# Designing a minibinder for a large polyvalent protein associated domain

The target is the large polyvalent protein associated domain-containing protein from Bacillota.

Target sequence: MTSIYYQANRSYPLTQSEQEQVAQILKECEKSYPFPERGEALRQYSYDPADPACIFSGSAKLPYPYDDDDETMEMQTEALFFLIEWLTSVRRVIPDAQWDASLEDVELIWDEENGYRLMTNEEYEDYY

Starting binder: QSVAENRYRARDYYREVQFDEEDRREFFRVAWGLMVNPDITEEEANAIMAELEAIVARARAKN

Computed backbone of the complex, before any changes:
Amino acid sequence: MTSIYYQANRSYPLTQSEQEQVAQILKECEKSYPFPERGEALRQYSYDPADPACIFSGSAKLPYPYDDDDETMEMQTEALFFLIEWLTSVRRVIPDAQWDASLEDVELIWDEENGYRLMTNEEYEDYY
Amino acid sequence: QSVAENRYRARDYYREVQFDEEDRREFFRVAWGLMVNPDITEEEANAIMAELEAIVARARAKN
């Protein structure tokens, strides 16, 4: 099962405006997700009092493969385009937080103008 | 074009283009390597982008 994980850390909680905007984004994301029966749109975890700096965290799931793999690449690619675009929207609501986001254990790259994308091989080798 | 530039360009097509079901599936099938292959070269990414642009041209001609 392939997942995207994300966490935003900041010294003070989400403001009311941020909470409302994030909630609306997550609601529309769930409504629009192309594979609700096989994966999960962006979800927010319950607050964890053991990590008060974590003001937003969650995961999304790419669609799991059929018993035959013929259409898996198409679905996974569509879900990937969808999820990273919507995660970009969430980050832009909370731009002053320190964000960590990954596809499994590989960090997603943030570009301020263009948003999230996957790491290139050169970036992976430099990072890891 | 760099791999990163090609990935953002593919995302822009995803946002902008209205595909019928056949073209949409082909777009994502072809885009898979560009989007997820960590070892893709610029030459490979440019070749995939050329294929994606052919699909986009067909989709736009239908509208």

Every structure and binding outcome here is a computed prediction, with nothing measured by experiment.

## The first helix and the loop

Does predicted binding go up, go down or stay flat after A4Q+Y8A+P38M in the binder? Down. In the starting design, our baseline, A4 rests against target R117, Y8 lies against target N114 and R117 and hydrogen-bonds to the backbone of G115, and loop residue P38 shares a backbone hydrogen bond with target N121. The candidate cannot be placed reliably on the target. Losing the tyrosine is a plausible cost, but the replacements come together, so none can be singled out.

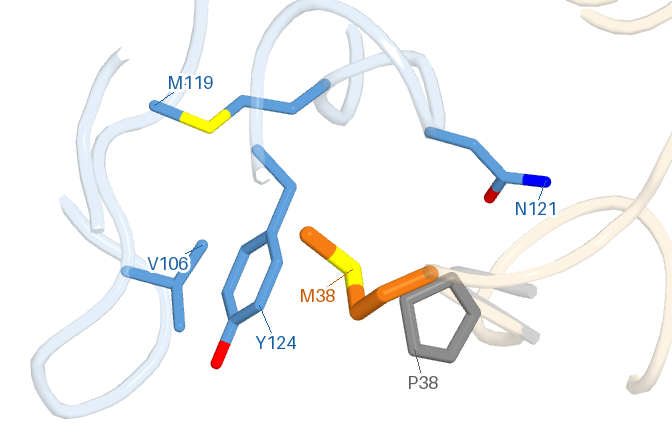
P38M beside target M119, N121 and Y124, with the old side chain in gray, the new one in orange and target residues in blue. These views use one predicted model apiece and draw its polar contacts as dashes; a bond that most other predictions lack is treated as absent in the text.

Is R7D+Y14W predicted to be the better binder? No, it is predicted worse. Binder R7 hydrogen-bonds to the backbone of target L118 and M119, while binder Y14 leans on target F81. The candidate's position is uncertain, but aspartate cannot donate arginine's hydrogen bonds and tryptophan needs more room than tyrosine, so either could be responsible.

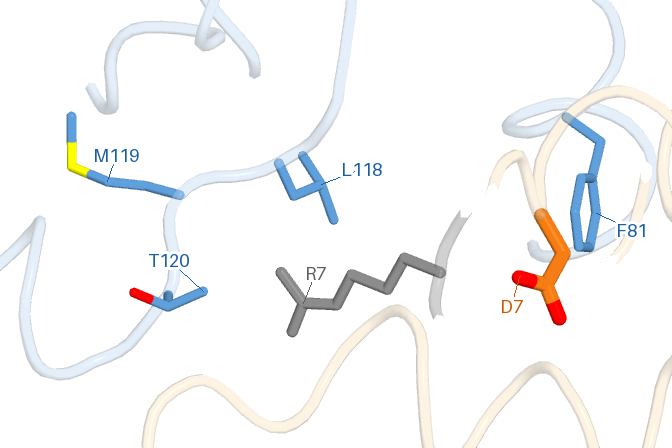
R7D laid onto the baseline's pose, near target F81, L118, M119 and T120.

Does A10V make the modelled association less stable? Yes, it becomes less stable. Binder A10 touches target F81, and with valine no dependable arrangement emerges. This replacement comes alone, suggesting that a branched side chain either crowds the ring or suits the helix less well than alanine.

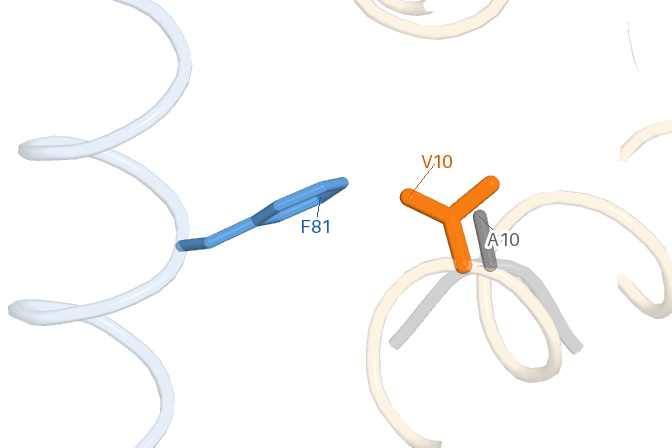
A10V next to target F81.

Is the binder with Y14R+R15Q expected to be weaker or stronger? Weaker. The pair removes an aromatic ring from beside target F81 and the positive charge that forms a salt bridge with target E85. Either loss could matter, though the new contacts cannot be read with confidence.

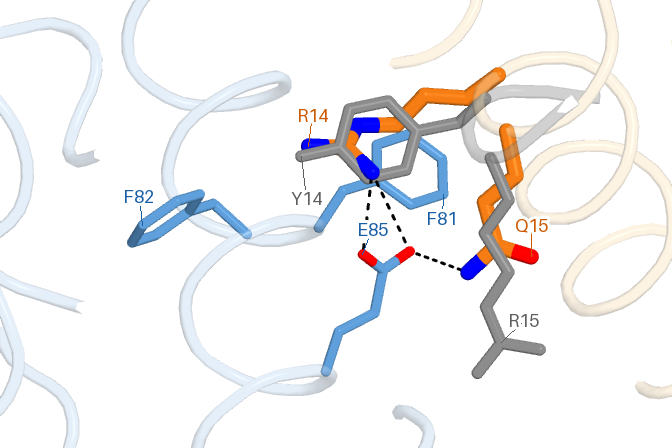
Y14R+R15Q with target F81, F82 and E85.

## The second helix and its neighbours

Up, down or flat: computed binding after F28Q? Down, so the starting design remains the baseline. Binder F28 nestles against E74, T77, E78 and F81, along one face of a target helix. Glutamine yields no trustworthy placement, and a polar amide is probably a poor cover for the ring and the carbon-rich parts of those side chains.

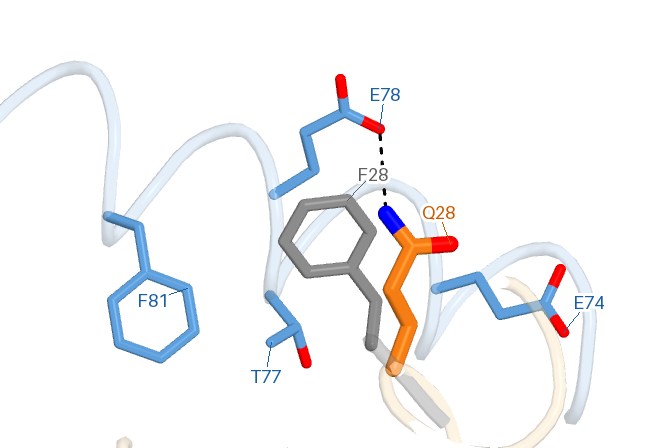
F28Q facing target E74, T77, E78 and F81.

Is F28L+V36F predicted to make a better binder? Yes, far better, and it becomes the baseline. L28 keeps the phenylalanine's neighbours and adds a backbone hydrogen bond to target T77. Where V36 only grazes target L80 and L118, F36 settles against target Q76 and L80.

Elsewhere, binder Y14 gains a hydrogen bond to target E78, binder R25 a salt bridge to target E74, and binder R29 a contact with target D70. Binder R7 escapes the like charge of target R117 but loses its bond to L118, and binder F27 leaves target F81. Less bulk at 28 and more at 36 may seat the helix better, though the credit belongs to the pair.

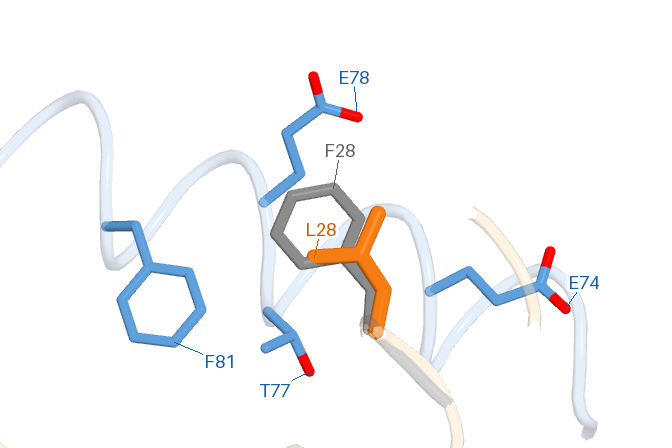
F28L among target E74, T77, E78 and F81.

Does Y8D+R24K+R25K make the predicted association less stable? Yes, it does. D8 gives up the tyrosine's contacts and brings a negative charge near target D111. K24 preserves the salt bridge to target E78, whereas K25 still touches target E74 but no longer forms a salt bridge with it. Repulsion, lost packing and the missing bridge may all contribute.

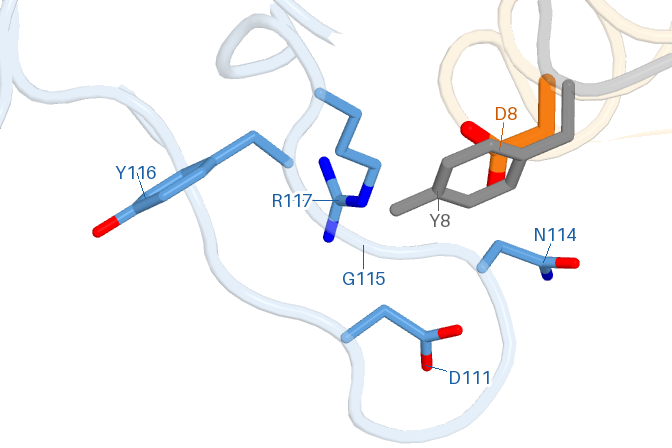
Y8D near target D111, N114, G115 and R117.

Weaker or stronger in prediction: the binder with Y8R+R29L+M35R? Far weaker, with no credible bound arrangement. In the baseline, M35 lies on target L80 and F81, a greasy patch likely to resent a charge. Leucine at 29 also cannot keep the salt bridge to target E74, and arginine at 8 might repel target R117.

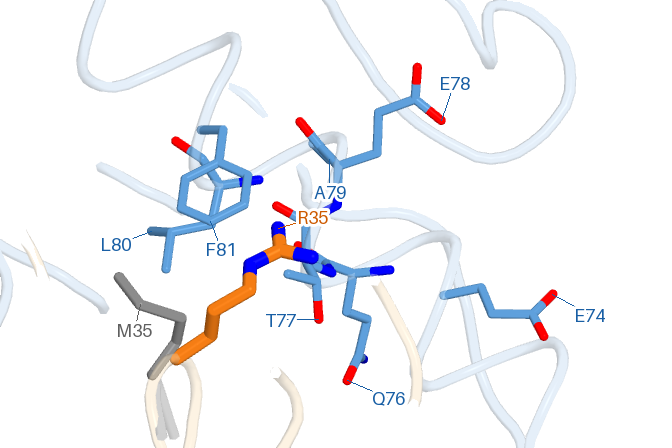
M35R superimposed on the baseline's pose, with target T77, L80 and F81.

Which way does predicted binding move after Y8D+M35I? Far down, and the candidate's placement is unreliable. Aspartate again removes the ring that meets target N114 and R117. Isoleucine keeps binder position 35 hydrophobic, but it branches near the backbone and may not reach target L80 and F81 as flexible methionine does.

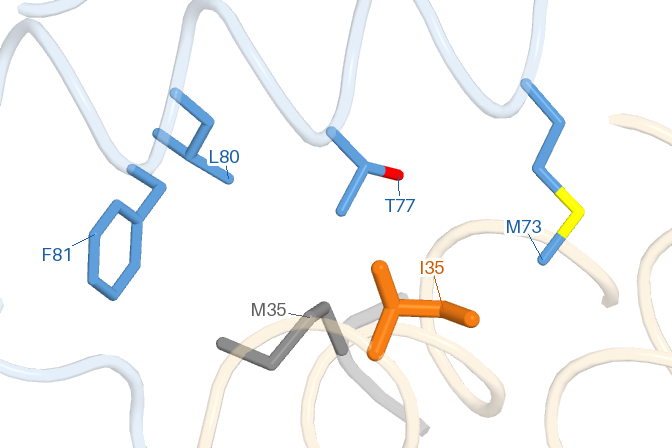
M35I beside target M73, T77, L80 and F81.

Is A4L+F36W expected to be the better binder? No, it is predicted far worse. Both replacements enlarge side chains already in contact: A4 with target R117, and F36 with target Q76 and L80. Crowding is a reasonable guess, but without a dependable structure we cannot say at which site.

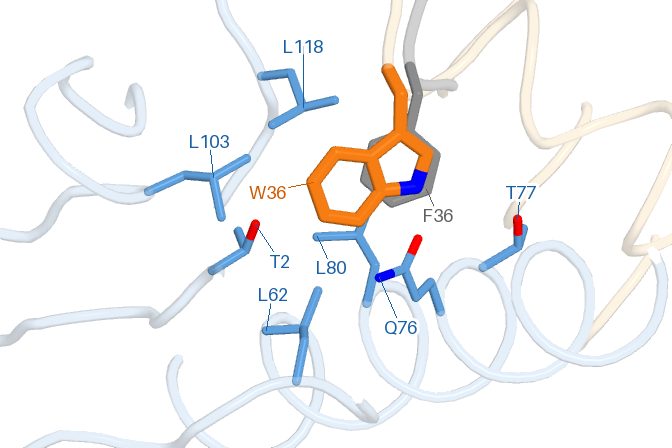
F36W surrounded by target L62, Q76, L80 and L118.

Does A4K+Y14F+R15K make the computed complex less stable? Yes, stability falls. K4 still touches target R117, but now puts one positive charge beside another. F14 stays against target E78 and F81 while losing the hydroxyl that bonds to E78, and K15 retains the salt bridge to target E85. The charge clash and the lost hydrogen bond are the visible suspects, and this candidate does not separate them.

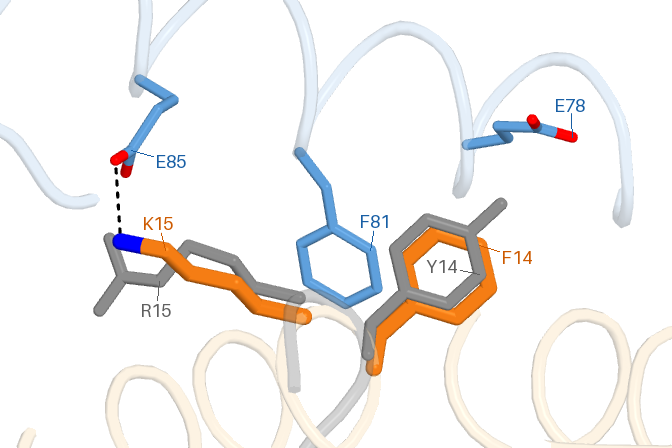
Y14F+R15K alongside target E78, F81 and E85.

Should we expect weaker or stronger binding with L28Y? Far weaker, by prediction. Leucine fits against target E74, T77, E78 and F81, while tyrosine leaves the binder without a convincing position. Taken with the glutamine result, this suggests that the site dislikes polar groups, and a large ring may also fit poorly now that binder F36 is present.

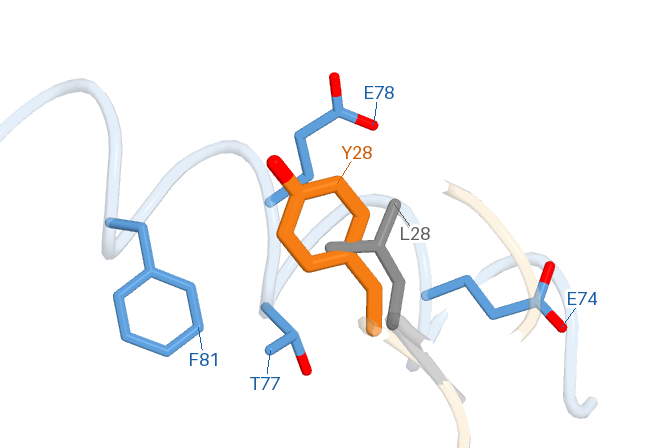
L28Y opposite target E74, T77, E78 and F81.

## Around target F81, N114 and N121

Does modelled binding rise, fall or hold after R11D? It rises, and D11 joins the baseline. Arginine here touches target F81 and hydrogen-bonds to the backbone of N114; aspartate keeps only the F81 contact. Meanwhile binder Y8 gains a hydrogen bond to target R117 and binder R15 closes against target E85, although binder Y14 loses its bond to target E78. The gain belongs to this one replacement, but these mixed changes do not clearly explain it.

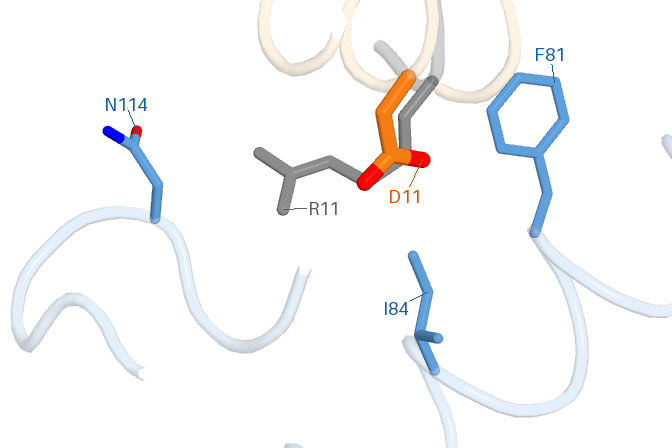
R11D with target F81, I84 and N114.

Is D11Y+L28R+R29N predicted to bind better? No, far worse, and its position on the target is unresolved. Arginine puts a long, charged side chain where leucine meets target T77 and F81, and asparagine forfeits binder R29's salt bridges to target D70 and E74. Either could hurt enough to hide whatever tyrosine does at 11.

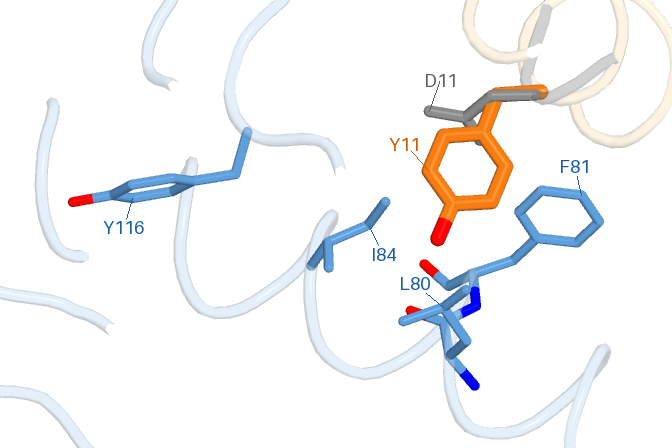
D11Y overlaid on the baseline's pose, near target L80, F81, I84 and Y116.

Does Y8D+D39N make the modelled association less stable? Yes, much less, and no reliable complex results. Binder D39 hydrogen-bonds to target N121, which asparagine could in principle also do. Suspicion therefore falls more on Y8D, which removes the side chain lying against target N114 and R117 and has now appeared in three unsuccessful candidates, though never alone.

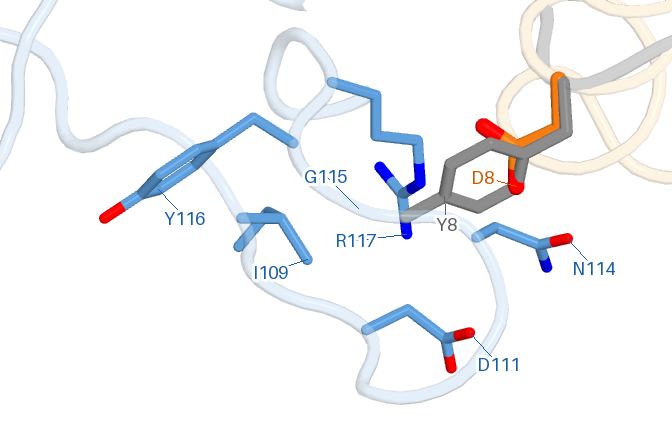
Y8D set onto the baseline's pose, beside target D111, N114, G115 and R117.

Weaker or stronger, as computed: the binder with Y8L+P38H? Neither; it is about the same, and the baseline stays. L8 keeps the contact with target N114 and R117 while losing the tyrosine's hydrogen bonds. P38 only brushes target N121, whereas H38 reaches target Y124, and binder R7 picks up contact with target L118. Packing may matter more than hydrogen bonding at position 8, or the new contacts may offset a loss there.

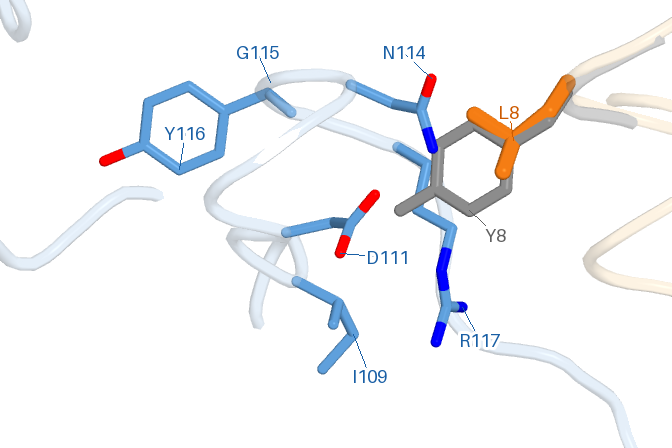
Y8L against target N114, G115 and R117.

Up, down or flat: predicted binding after D11M+Y14F+D39F? Up, and all three replacements are kept. M11 extends the contact with target F81 to I84, and F14 meets target E78 as well as F81. F39 loses the hydrogen bond to target N121 and scarcely reaches it. Binder Y8 also loses its bond to target R117, and binder R15 its close packing on target E85.

Broader hydrophobic cover around target F81 plausibly outweighs these losses. Y14F also appears in an earlier candidate that fares worse, so we cannot call it beneficial by itself.

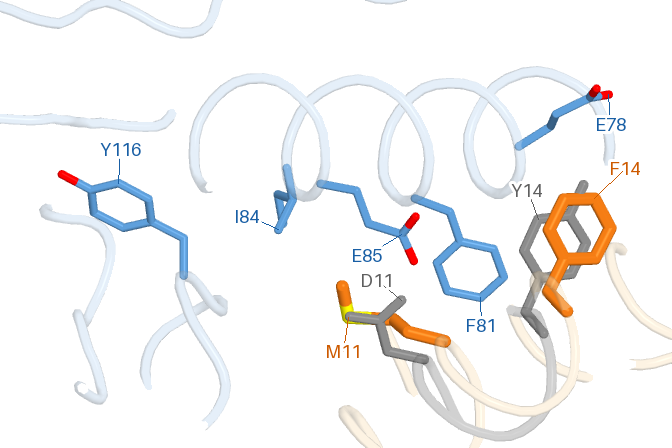
D11M+Y14F around target E78, F81 and I84.

## The whole interface

That last candidate is the best overall, predicted to bind far better than the start and modelled with a confident interface. Relative to the starting binder, it carries R11M+Y14F+F28L+V36F+D39F.

Final binder: QSVAENRYRAMDYFREVQFDEEDRREFLRVAWGLMFNPFITEEEANAIMAELEAIVARARAKN

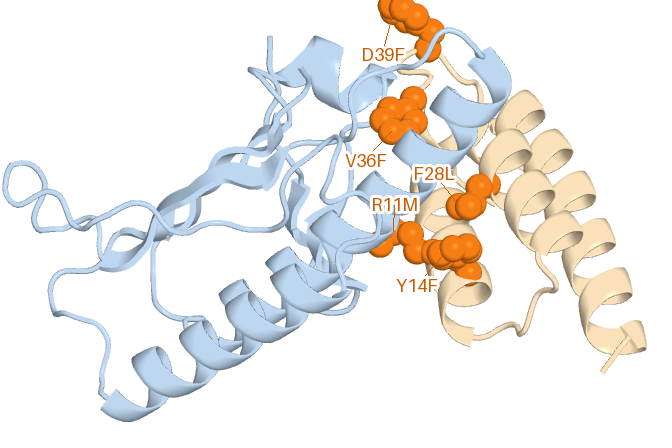
The final complex, with the target in pale blue, the binder in pale orange and side chains that differ from the start as orange spheres.

What, then, does this target want? The predictions favor a fitted hydrophobic surface over target T77, L80, F81 and I84. The binder's first helix supplies methionine at 11 and an aromatic ring at 14, with a small alanine at 10. Its second helix supplies leucine at 28, methionine at 35 and phenylalanine at 36, while the unvaried W32 meets target M73 and Q76.

Around that centre, the favored designs answer acids with positive charges: binder R15, R24 and R29 pair with target E85, E78 and E74, respectively. They also keep binder position 4 small, an arginine at 7 to bond with the target's backbone, and a substantial uncharged side chain at 8, such as tyrosine or perhaps leucine.

The clearest things to avoid are glutamine or tyrosine at binder position 28 and valine at 10, each tested alone. On the weaker evidence of combined replacements, the predictions also disfavor charge at 4, 8 or 35, tryptophan at 14 or 36, and giving up the salt bridges at the rim.